# Mutating a minibinder against a peptidyl-prolyl cis-trans isomerase

The target is a peptidyl-prolyl cis-trans isomerase: MSRVFFDITQSGSSLGRIEFLLYDKVVPRTAKNFQQLCETKMYKNSKFHRVIKSFMIQGGDYTNHNGTGGRSIYGEKFNDENFDLKHDKPFLLSMANAGRNTNGSQFFITTVNTPHLNGKHVVFGEVTSGMDVVRKIEGTQTDRSDKPLADVIVSDCGNL

The starting minibinder is: MSDYYELIEYFERKARAKGVRSPEELREYLRRDSLAAAELEARAGEPGASAEELFRRLLEVFR

The predicted pose of the binder on its target:
């Protein structure tokens, strides 16, 4: 199973590192997409552009930085691989989308159980270190559109 | 704990901040953004309402 990391900054200060375990055996295509985007530094300088306390934190729009963009390693979009894994705990890594079979590069990290997302979003990994960093991001002040008032930036990413 | 009317106002504000101006735009916004739809569904239970009823009331707000 692949392991990857994000280093996080806000207002020029480090918030710390988040480490992920990817579920390559259950969702190999979805896991490879995220791993490759980390390895090739595509997520570097991207933002957590949407933060909703007591729900999830969302990022991965490395083309538009606002939730309208991003691309997968396979092309603009790729299909939902399967829904075998459930949103049954916090700190799961899952694909953001714009409806069925629209996976690109955007993802979210859960901060509570989110069972209403089952069958709609592909779970493909989990946070293994830096849960405190995820909680710092979750707690940031946001505007009415859930955008952090001070950008939360992936300052680096890659393989572990 | 949010009451029902606070929740309506909350979702109205978020949708308007995304440029939603009409019931048709509200439907498209929630169809396109399944995380927004999932938040609505999850939070409808806080005041004991259904997601269907909360959505219906939001459509009325955007008329």
């Amino acid at each position: 199973m692949s392991r990857v990391f994000f280093d996080i900054t806000q207002s020029g200060s480090s918030l710390g590192r988040i480490e992920f375990l990817l579920y390559d055996k259950v969702v190999p295509r979805t896991a490879k997409n995220f791993q490759q985007l980390c390895e090739t530094k595509m997520y570097k300088n991207s933002k957590f552009h949407r933060v909703i306390k007591s729900f999830m934190i969302q990022g991965g729009d490395y083309t538009n930085h606002n939730g309208t963009g991003g691309r997968s390693i396979y092309g603009e979009k790729f299909n939902d691989e399967n829904f075998d894994l459930k949103h049954d705990k916090p700190f799961l890594l899952s694909m953001a989308n714009a409806g069925r079979n629209t996976n690109g590069s955007q993802f979210f990290i859960t901060t509570v159980n989110t069972p209403h997302l089952n069958g709609k979003h592909v779970v493909f990994g989990e946070v293994t270190s830096g849960m405190d960093v995820v909680r710092k991001i979750e707690g940031t002040q946001t505007d009415r559109s859930d955008k952090p008032l001070a950008d939360v930036i992936v300052s680096d990413c890659g393989n572990l | 704990m949010s009451d029902y009317y606070e929740l309506i106002e909350y979702f109205e504000r978020k949708a308007r901040a995304k440029g939603v101006r009409s019931p048709e735009e509200l439907r498209e916004y929630l169809r396109r953004d399944s995380l927004a739809a999932a938040e609505l569904e999850a939070r409808a239970g806080e005041p004991g309402a259904s997601a269907e009823e909360l959505f219906r009331r939001l459509l009325e707000v955007f008329r």

All structures and outcomes here are computed rather than measured, so real binding may differ.

## Step 1: Y10F+R32F

Q: Binder Tyr10, in helix 1, grazes target Ile52 and Asp146, while Arg32, in helix 2, brushes target Asn97, Ala98 and Gly99. Is the predicted effect of Y10F+R32F on affinity enhancing, neutral or detrimental?

A: Detrimental, so the starting sequence remains the working design. The variant has no reliable placement on the target, and the faint original contacts don't explain why.

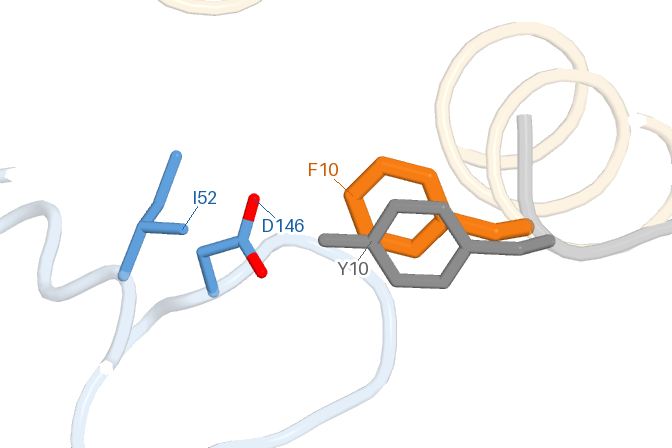
Y10F is overlaid on the earlier pose near target Ile52 and Asp146, with the old side chain gray, the new one orange and target residues blue. Here and below, any dashes link polar atoms that lie close in one sampled model; some don't hold up in repeat predictions, and the text doesn't count them.

## Step 2: D33M

Q: Asp33, in a binder loop, forms a salt bridge with target Arg50. What happens to predicted binding with D33M?

A: It likely goes down, and the pose becomes uncertain. Uncharged methionine cannot keep the salt bridge, which probably accounts for the loss.

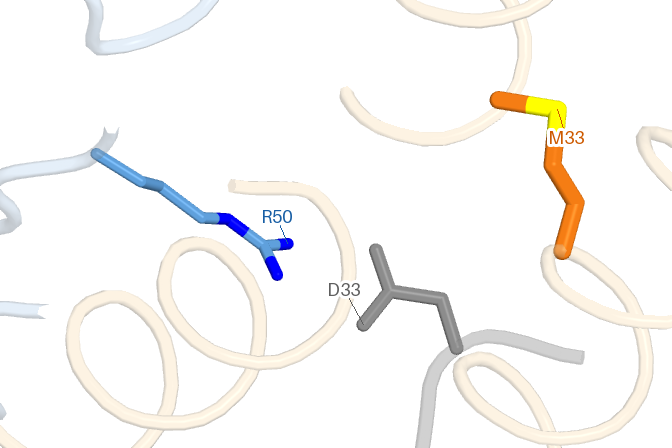
D33M is overlaid on the earlier pose beside target Arg50.

## Step 3: K18R+L35F

Q: Binder Lys18, in helix 1, skims target Ser145, and Leu35, in helix 3, nestles against target Met56, Phe108, Leu117 and His121. Is K18R+L35F bad news for binding?

A: Yes, it's predicted to be bad news, with no dependable pose. Phenylalanine may fit this largely hydrophobic pocket less well than leucine, though K18R could also contribute.

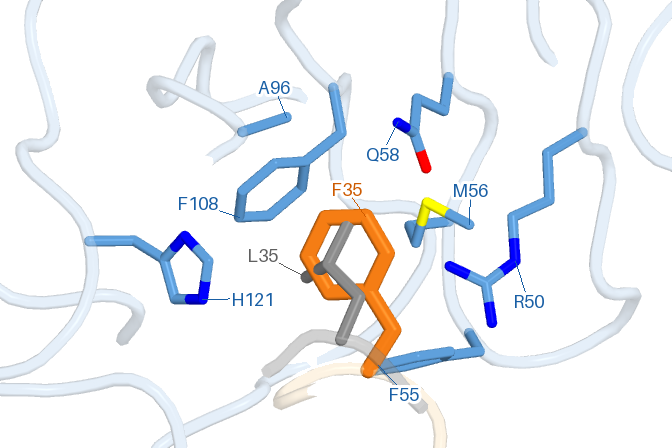
L35F is shown among target residues including Phe55, Met56, Phe108 and His121.

## Step 4: D33Q+A36G

Q: Binder Asp33 pairs with target Arg50, which Ala36 in binder helix 3 only just reaches. How would you classify the effect of D33Q+A36G on affinity?

A: Detrimental in the prediction, and the new contacts are uncertain. Glutamine is polar but lacks aspartate's charge, and glycine can loosen a helix, so either could be responsible.

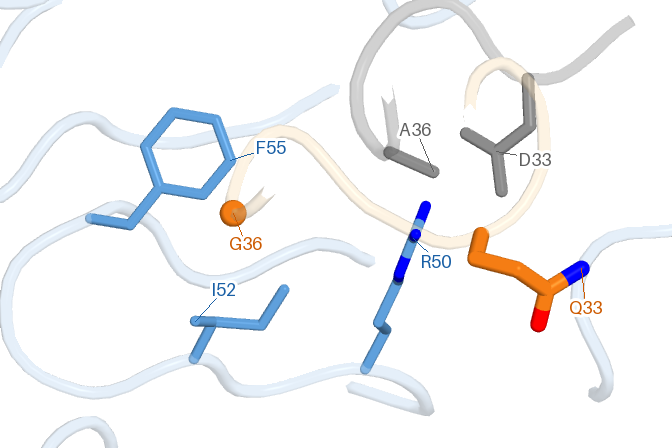
D33Q+A36G is overlaid on the earlier pose near target Arg50, Ile52 and Phe55.

## Step 5: A42G+G45E

Q: In binder helix 3, Ala42 grazes target His116, and Gly45 has no lasting target contact. What happens to binding with A42G+G45E?

A: It is predicted to go up, and this becomes the working design. Gly42 and Glu45 both brush target His116, while binder Lys18 now lies near the similarly charged target Arg50. These contacts don't explain the gain, and this step cannot separate the two mutations.

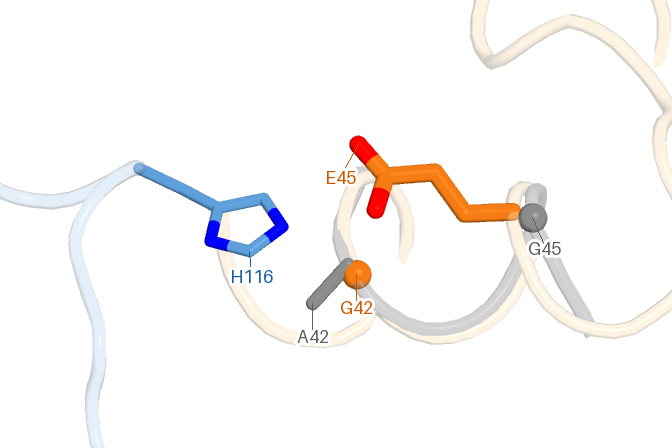
A42G+G45E is shown beside target His116.

## Step 6: K14Y

Q: Binder Lys14, in helix 1, makes a salt bridge with target Asp146. May I ask whether K14Y is bad news for binding?

A: Yes, the prediction is very bad news, and the binder finds no convincing position. Tyrosine has no positive charge to offer the aspartate, which suggests that this bridge helps anchor helix 1.

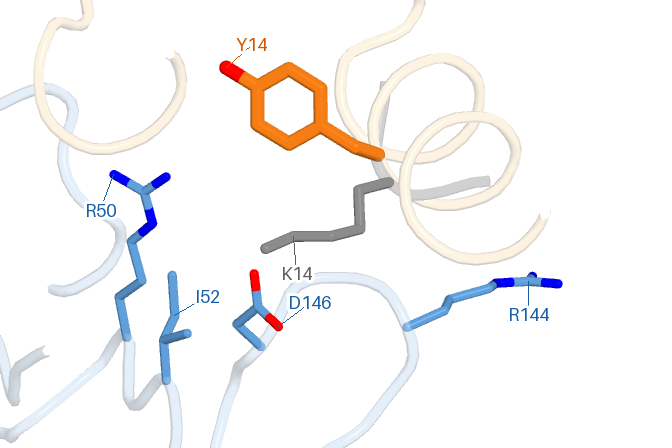
K14Y is shown with target Arg50, Ile52, Arg144 and Asp146.

## Step 7: A38S+E39I

Q: In binder helix 3, Ala38 rests on target Phe55 and Leu117. Its neighbour Glu39 lies against target Ile52 and Phe55, near the like charge of Asp146. Is A38S+E39I enhancing, neutral or detrimental?

A: Strongly detrimental to predicted affinity, with no trustworthy pose. Serine brings a hydroxyl to a hydrophobic surface, and isoleucine branches close to the backbone. Either might outweigh any relief of charge repulsion.

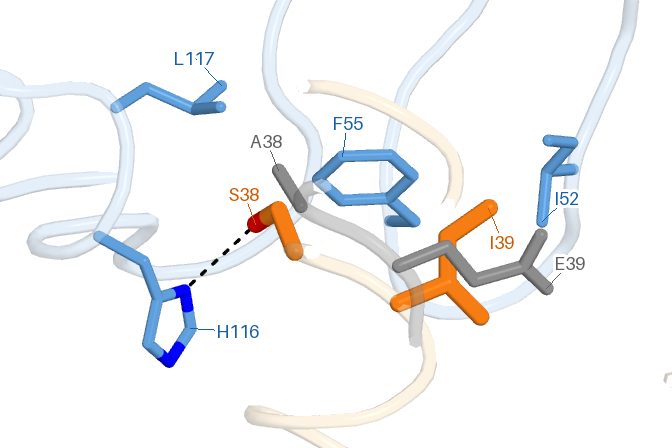
A38S+E39I is shown with target Ile52, Phe55, His116 and Leu117.

## Step 8: L35Q+E39K

Q: Binder Leu35 sits among target Phe55, Phe108, Leu117 and His121, while Glu39 leans on target Ile52 and Phe55 near Asp146. What happens to binding with L35Q+E39K?

A: It is expected to fall sharply, and the pose is unresolved. Placing a polar amide in the leucine's pocket is plausibly costly, though the charge reversal at 39 may hurt too.

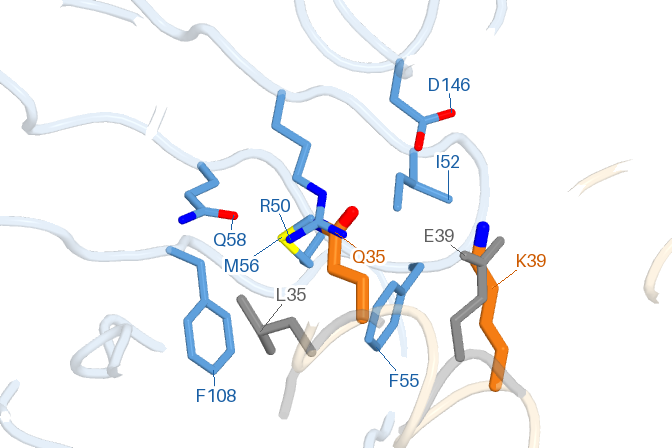
L35Q+E39K is overlaid on the earlier pose near target Ile52, Phe55, Phe108 and Asp146.

## Step 9: S34P

Q: Binder Ser34, at the start of helix 3, hydrogen-bonds to target His121. Is S34P bad news for binding?

A: No, it's predicted to be good news, and S34P joins the working design. Pro34 gives up the hydrogen bond and settles against target Ala98. Proline often suits a helix's first turn, and its ring may steady the backbone between binder Asp33 and Leu35.

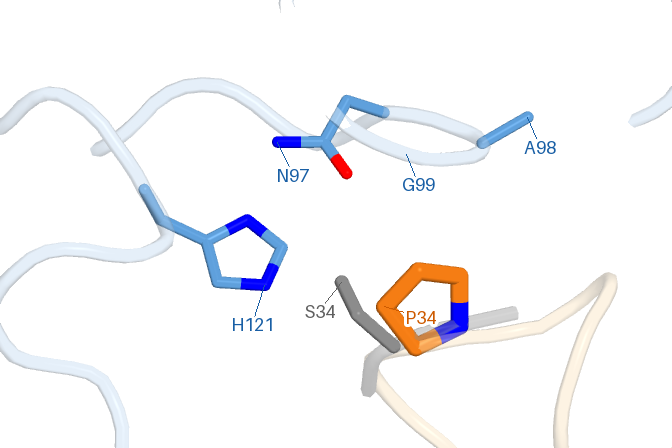
S34P is shown with target Asn97, Ala98, Gly99 and His121.

## Step 10: A38V+E39K

Q: Binder Ala38 touches target Leu117 and makes a backbone hydrogen bond to target His116. Binder Glu39 still meets target Ile52 and Phe55 near Asp146. How would you classify A38V+E39K?

A: Strongly detrimental to modelled binding, with no clear placement. Valine may crowd the space alanine occupies. E39K has now appeared in two large losses, though never alone.

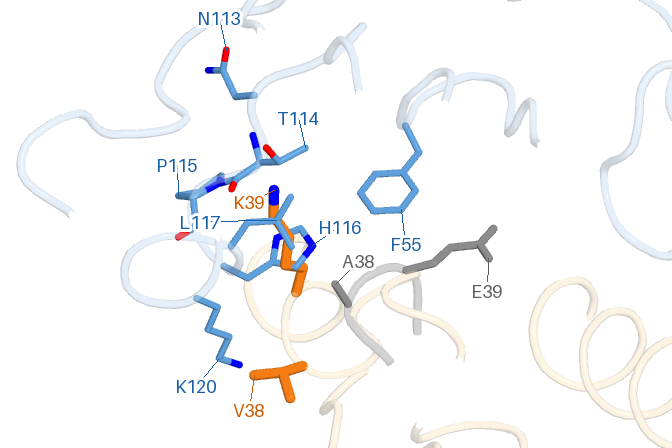
A38V+E39K is overlaid on the earlier pose near target Phe55, His116, Leu117 and Lys120.

## Step 11: E39Y+L58F

Q: Binder Glu39 lies on target Ile52 and Phe55, whereas Leu58, in helix 4, has no consistent target contact. What happens to binding with E39Y+L58F?

A: It is predicted to drop steeply, leaving the contacts unclear. A tyrosine ring may be too bulky at 39, or the larger residue at 58 may disturb the binder's own fold.

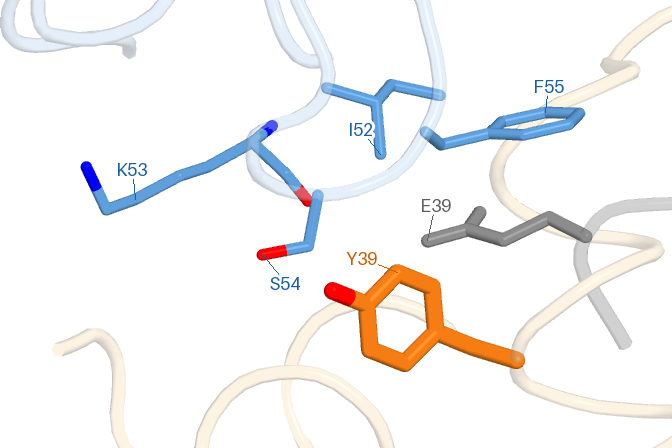
E39Y is overlaid on the earlier pose beside target Ile52, Lys53, Ser54 and Phe55.

## Step 12: G42A

Q: Binder Gly42 lightly touches target His116. Is G42A, which restores the original alanine, bad news for binding?

A: Yes, predicted binding weakens. Ala42 touches His116 just as lightly, so the contacts give no reason. Because binder Glu45 stays in place, however, this step shows that glycine at 42 helps in its own right, perhaps by allowing a closer approach.

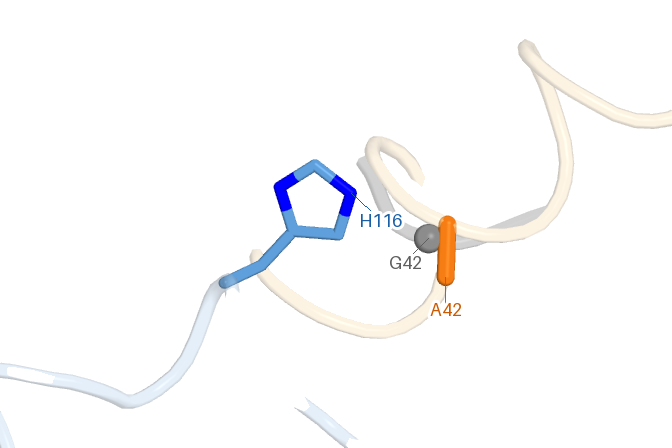
G42A is shown beside target His116.

## Step 13: L35Q+E41Q

Q: Binder Leu35 contacts target Phe108, Leu117 and His121. Further along helix 3, Glu41 rests on target His116 and forms a salt bridge with target Lys120. Is L35Q+E41Q enhancing, neutral or detrimental?

A: Strongly detrimental to computed affinity, and no reliable pose emerges. Both variants carrying L35Q fare very poorly, consistent with a pocket that prefers leucine, although the lost charge at 41 may add to the cost.

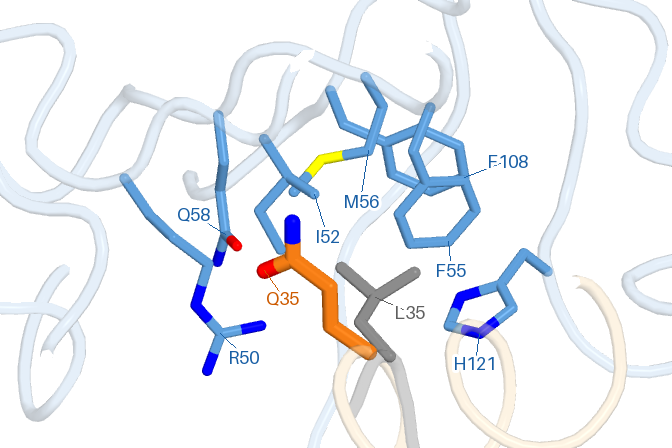
L35Q is overlaid on the earlier pose near target Phe55, Met56, Phe108 and His121.

## Step 14: K18Y+P47L

Q: Binder Lys18 lies against target Ser145 and near positively charged target Arg50. Pro47, in binder helix 3, makes no regular target contact. What happens to predicted binding with K18Y+P47L?

A: It likely goes up, and both mutations enter the working design. Tyr18 keeps the contact with target Ser145 and adds a hydrogen bond to its backbone, while binder Lys14 now also presses against target Asp146. The new bond and reduced repulsion may explain the gain. Leu47 stays out of the interface but could help indirectly, so neither mutation earns sole credit.

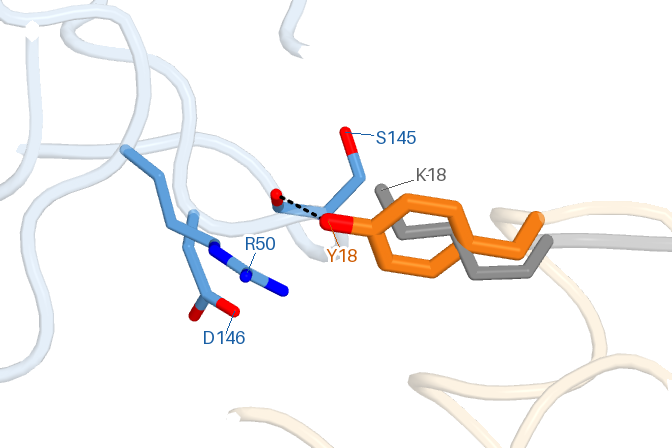
K18Y is shown with target Arg50, Ser145 and Asp146.

## Step 15: R32M+P34V

Q: Binder Arg32 grazes target Ala98, and Pro34 sits against that same residue. Would R32M+P34V be bad news for binding?

A: Yes, very bad news in the prediction, with the pose left in doubt. Valine is similar to proline in size but lacks its ring, so backbone restraint may be what matters. Losing the arginine could also play a part.

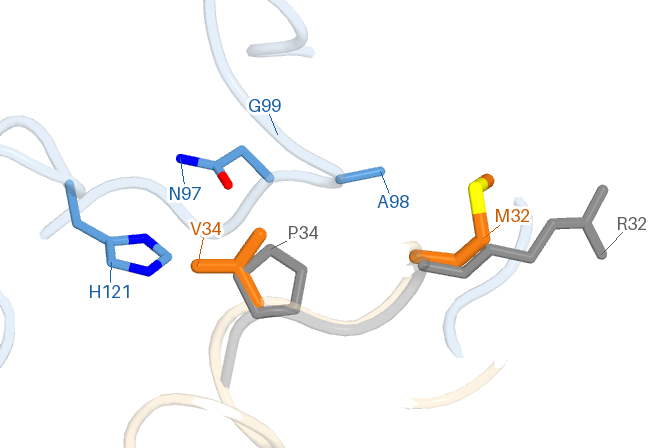
R32M+P34V is shown with target Asn97, Ala98, Gly99 and His121.

## Step 16: D33E

Q: Binder Asp33 still forms its salt bridge with target Arg50. How would you classify D33E?

A: Detrimental to predicted affinity, even though Glu33 keeps the bridge. Together with the methionine and glutamine variants, this suggests that the position needs both a negative charge and aspartate's short reach.

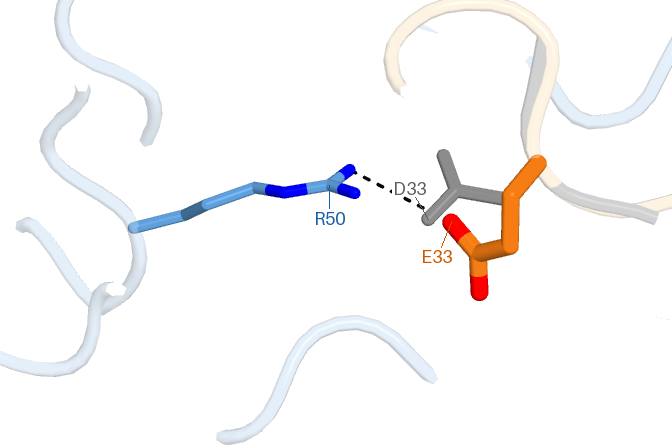
D33E is shown beside target Arg50.

## Step 17: A38L+G42H

Q: Binder Ala38 meets target Leu117 and has a backbone hydrogen bond to target His116, which binder Gly42 skims. What happens to binding with A38L+G42H?

A: It is expected to go far down, and the binder cannot be placed with confidence. Both mutations add bulk to one face of helix 3 and may push it off the target. Every variant that enlarges either residue has fared worse.

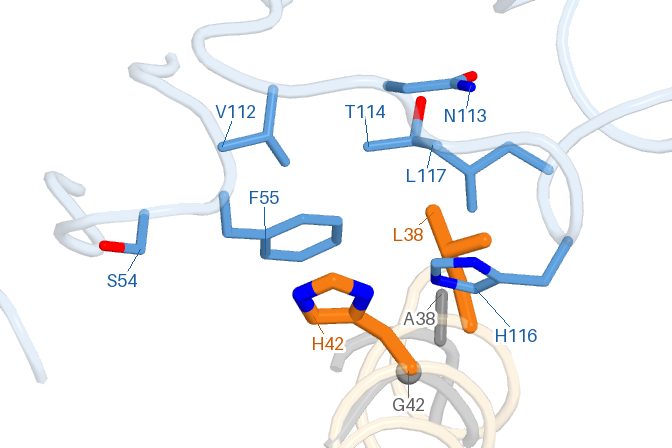
A38L+G42H is overlaid on the earlier pose near target Phe55, His116 and Leu117.

## Step 18: R32Q+P34K

Q: Binder Arg32 brushes target Ala98, on which binder Pro34 rests. May I ask whether R32Q+P34K is bad news for binding?

A: Yes, predicted binding is much weaker. Gln32 still brushes target Ala98, Lys34 lies along target Ala98 and Gly99, and binder Tyr18 gains a hydrogen bond to target Arg50. These added contacts don't explain the loss, which may again reflect giving up proline's rigidity or the arginine.

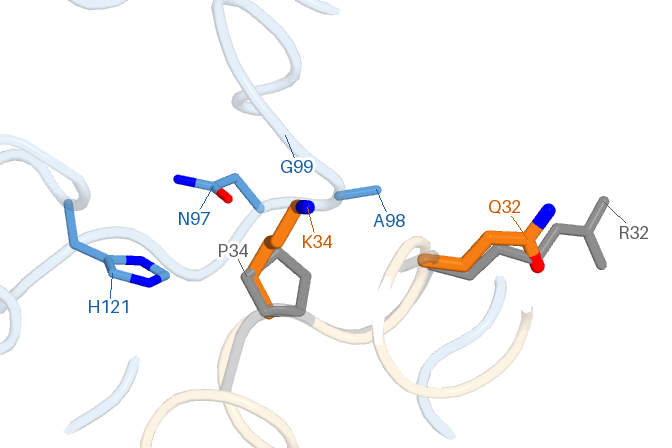
R32Q+P34K is shown with target Asn97, Ala98, Gly99 and His121.

## Step 19: R31E

Q: Binder Arg31, in helix 2, has no persistent contact with the target. Is R31E enhancing, neutral or detrimental?

A: About neutral for predicted affinity, so the working design keeps Arg31. Glu31 only grazes target Ala98, and is probably too peripheral for its charge to matter much.

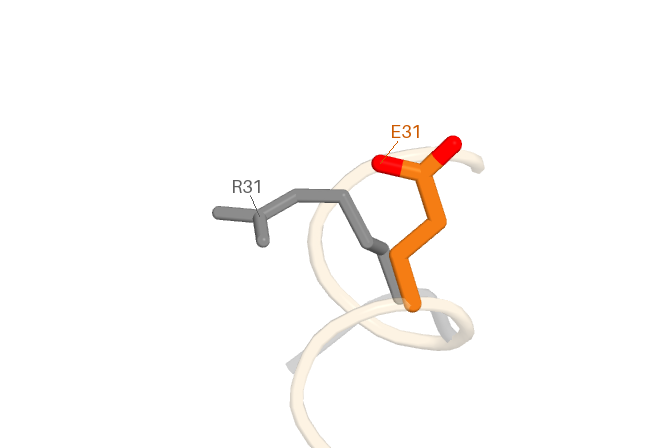
R31E is shown with no target residue close enough to draw.

## The resulting design

The best design carries K18Y+S34P+A42G+G45E+P47L. It is predicted to bind far better than the start, and its interface is modelled with confidence.

Its sequence is: MSDYYELIEYFERKARAYGVRSPEELREYLRRDPLAAAELEGRAEELGASAEELFRRLLEVFR

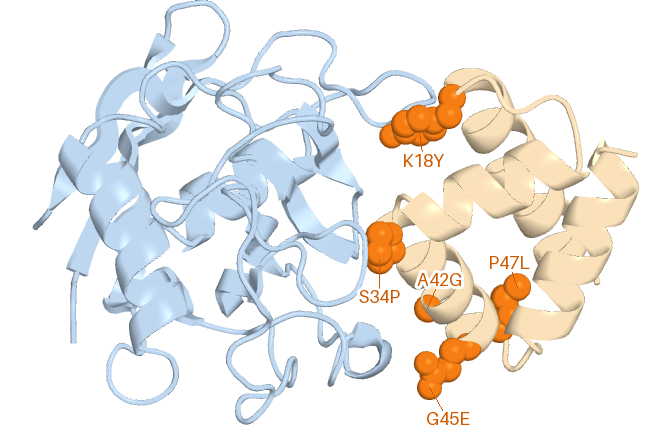
The whole final complex is shown with the target pale blue, the binder pale orange and side chains that differ from the start as orange spheres.

## What this target wants from a binder

The predictions favor a closely fitting helix 3. Binder Leu35 supplies a medium-sized hydrophobic side chain for target Phe108, Leu117 and His121. Small residues, Ala38 and Gly42, suit the surface around target His116 and Leu117, and a rigid Pro34 starts the helix against target Ala98. Binder Glu39 lies on target Ile52 and Phe55, and every variant replacing it fares far worse, though always alongside another mutation. Binder Glu41 adds a contact with target His116, and binder Arg43 hydrogen-bonds to the backbone of target Lys53.

Around this helix, the predictions favor two salt bridges: binder Asp33 to target Arg50, and binder Lys14 to target Asp146. Binder Tyr18 offers a hydrogen bond to the backbone of target Ser145, although its benefit is seen only together with Leu47.

The clearest changes to avoid, each tested alone, are neutralizing or lengthening binder Asp33, replacing Lys14 with tyrosine and restoring alanine at 42. Paired mutations also argue, less directly, against a polar or aromatic residue at 35, anything larger than alanine at 38, and giving up Pro34 or Glu39.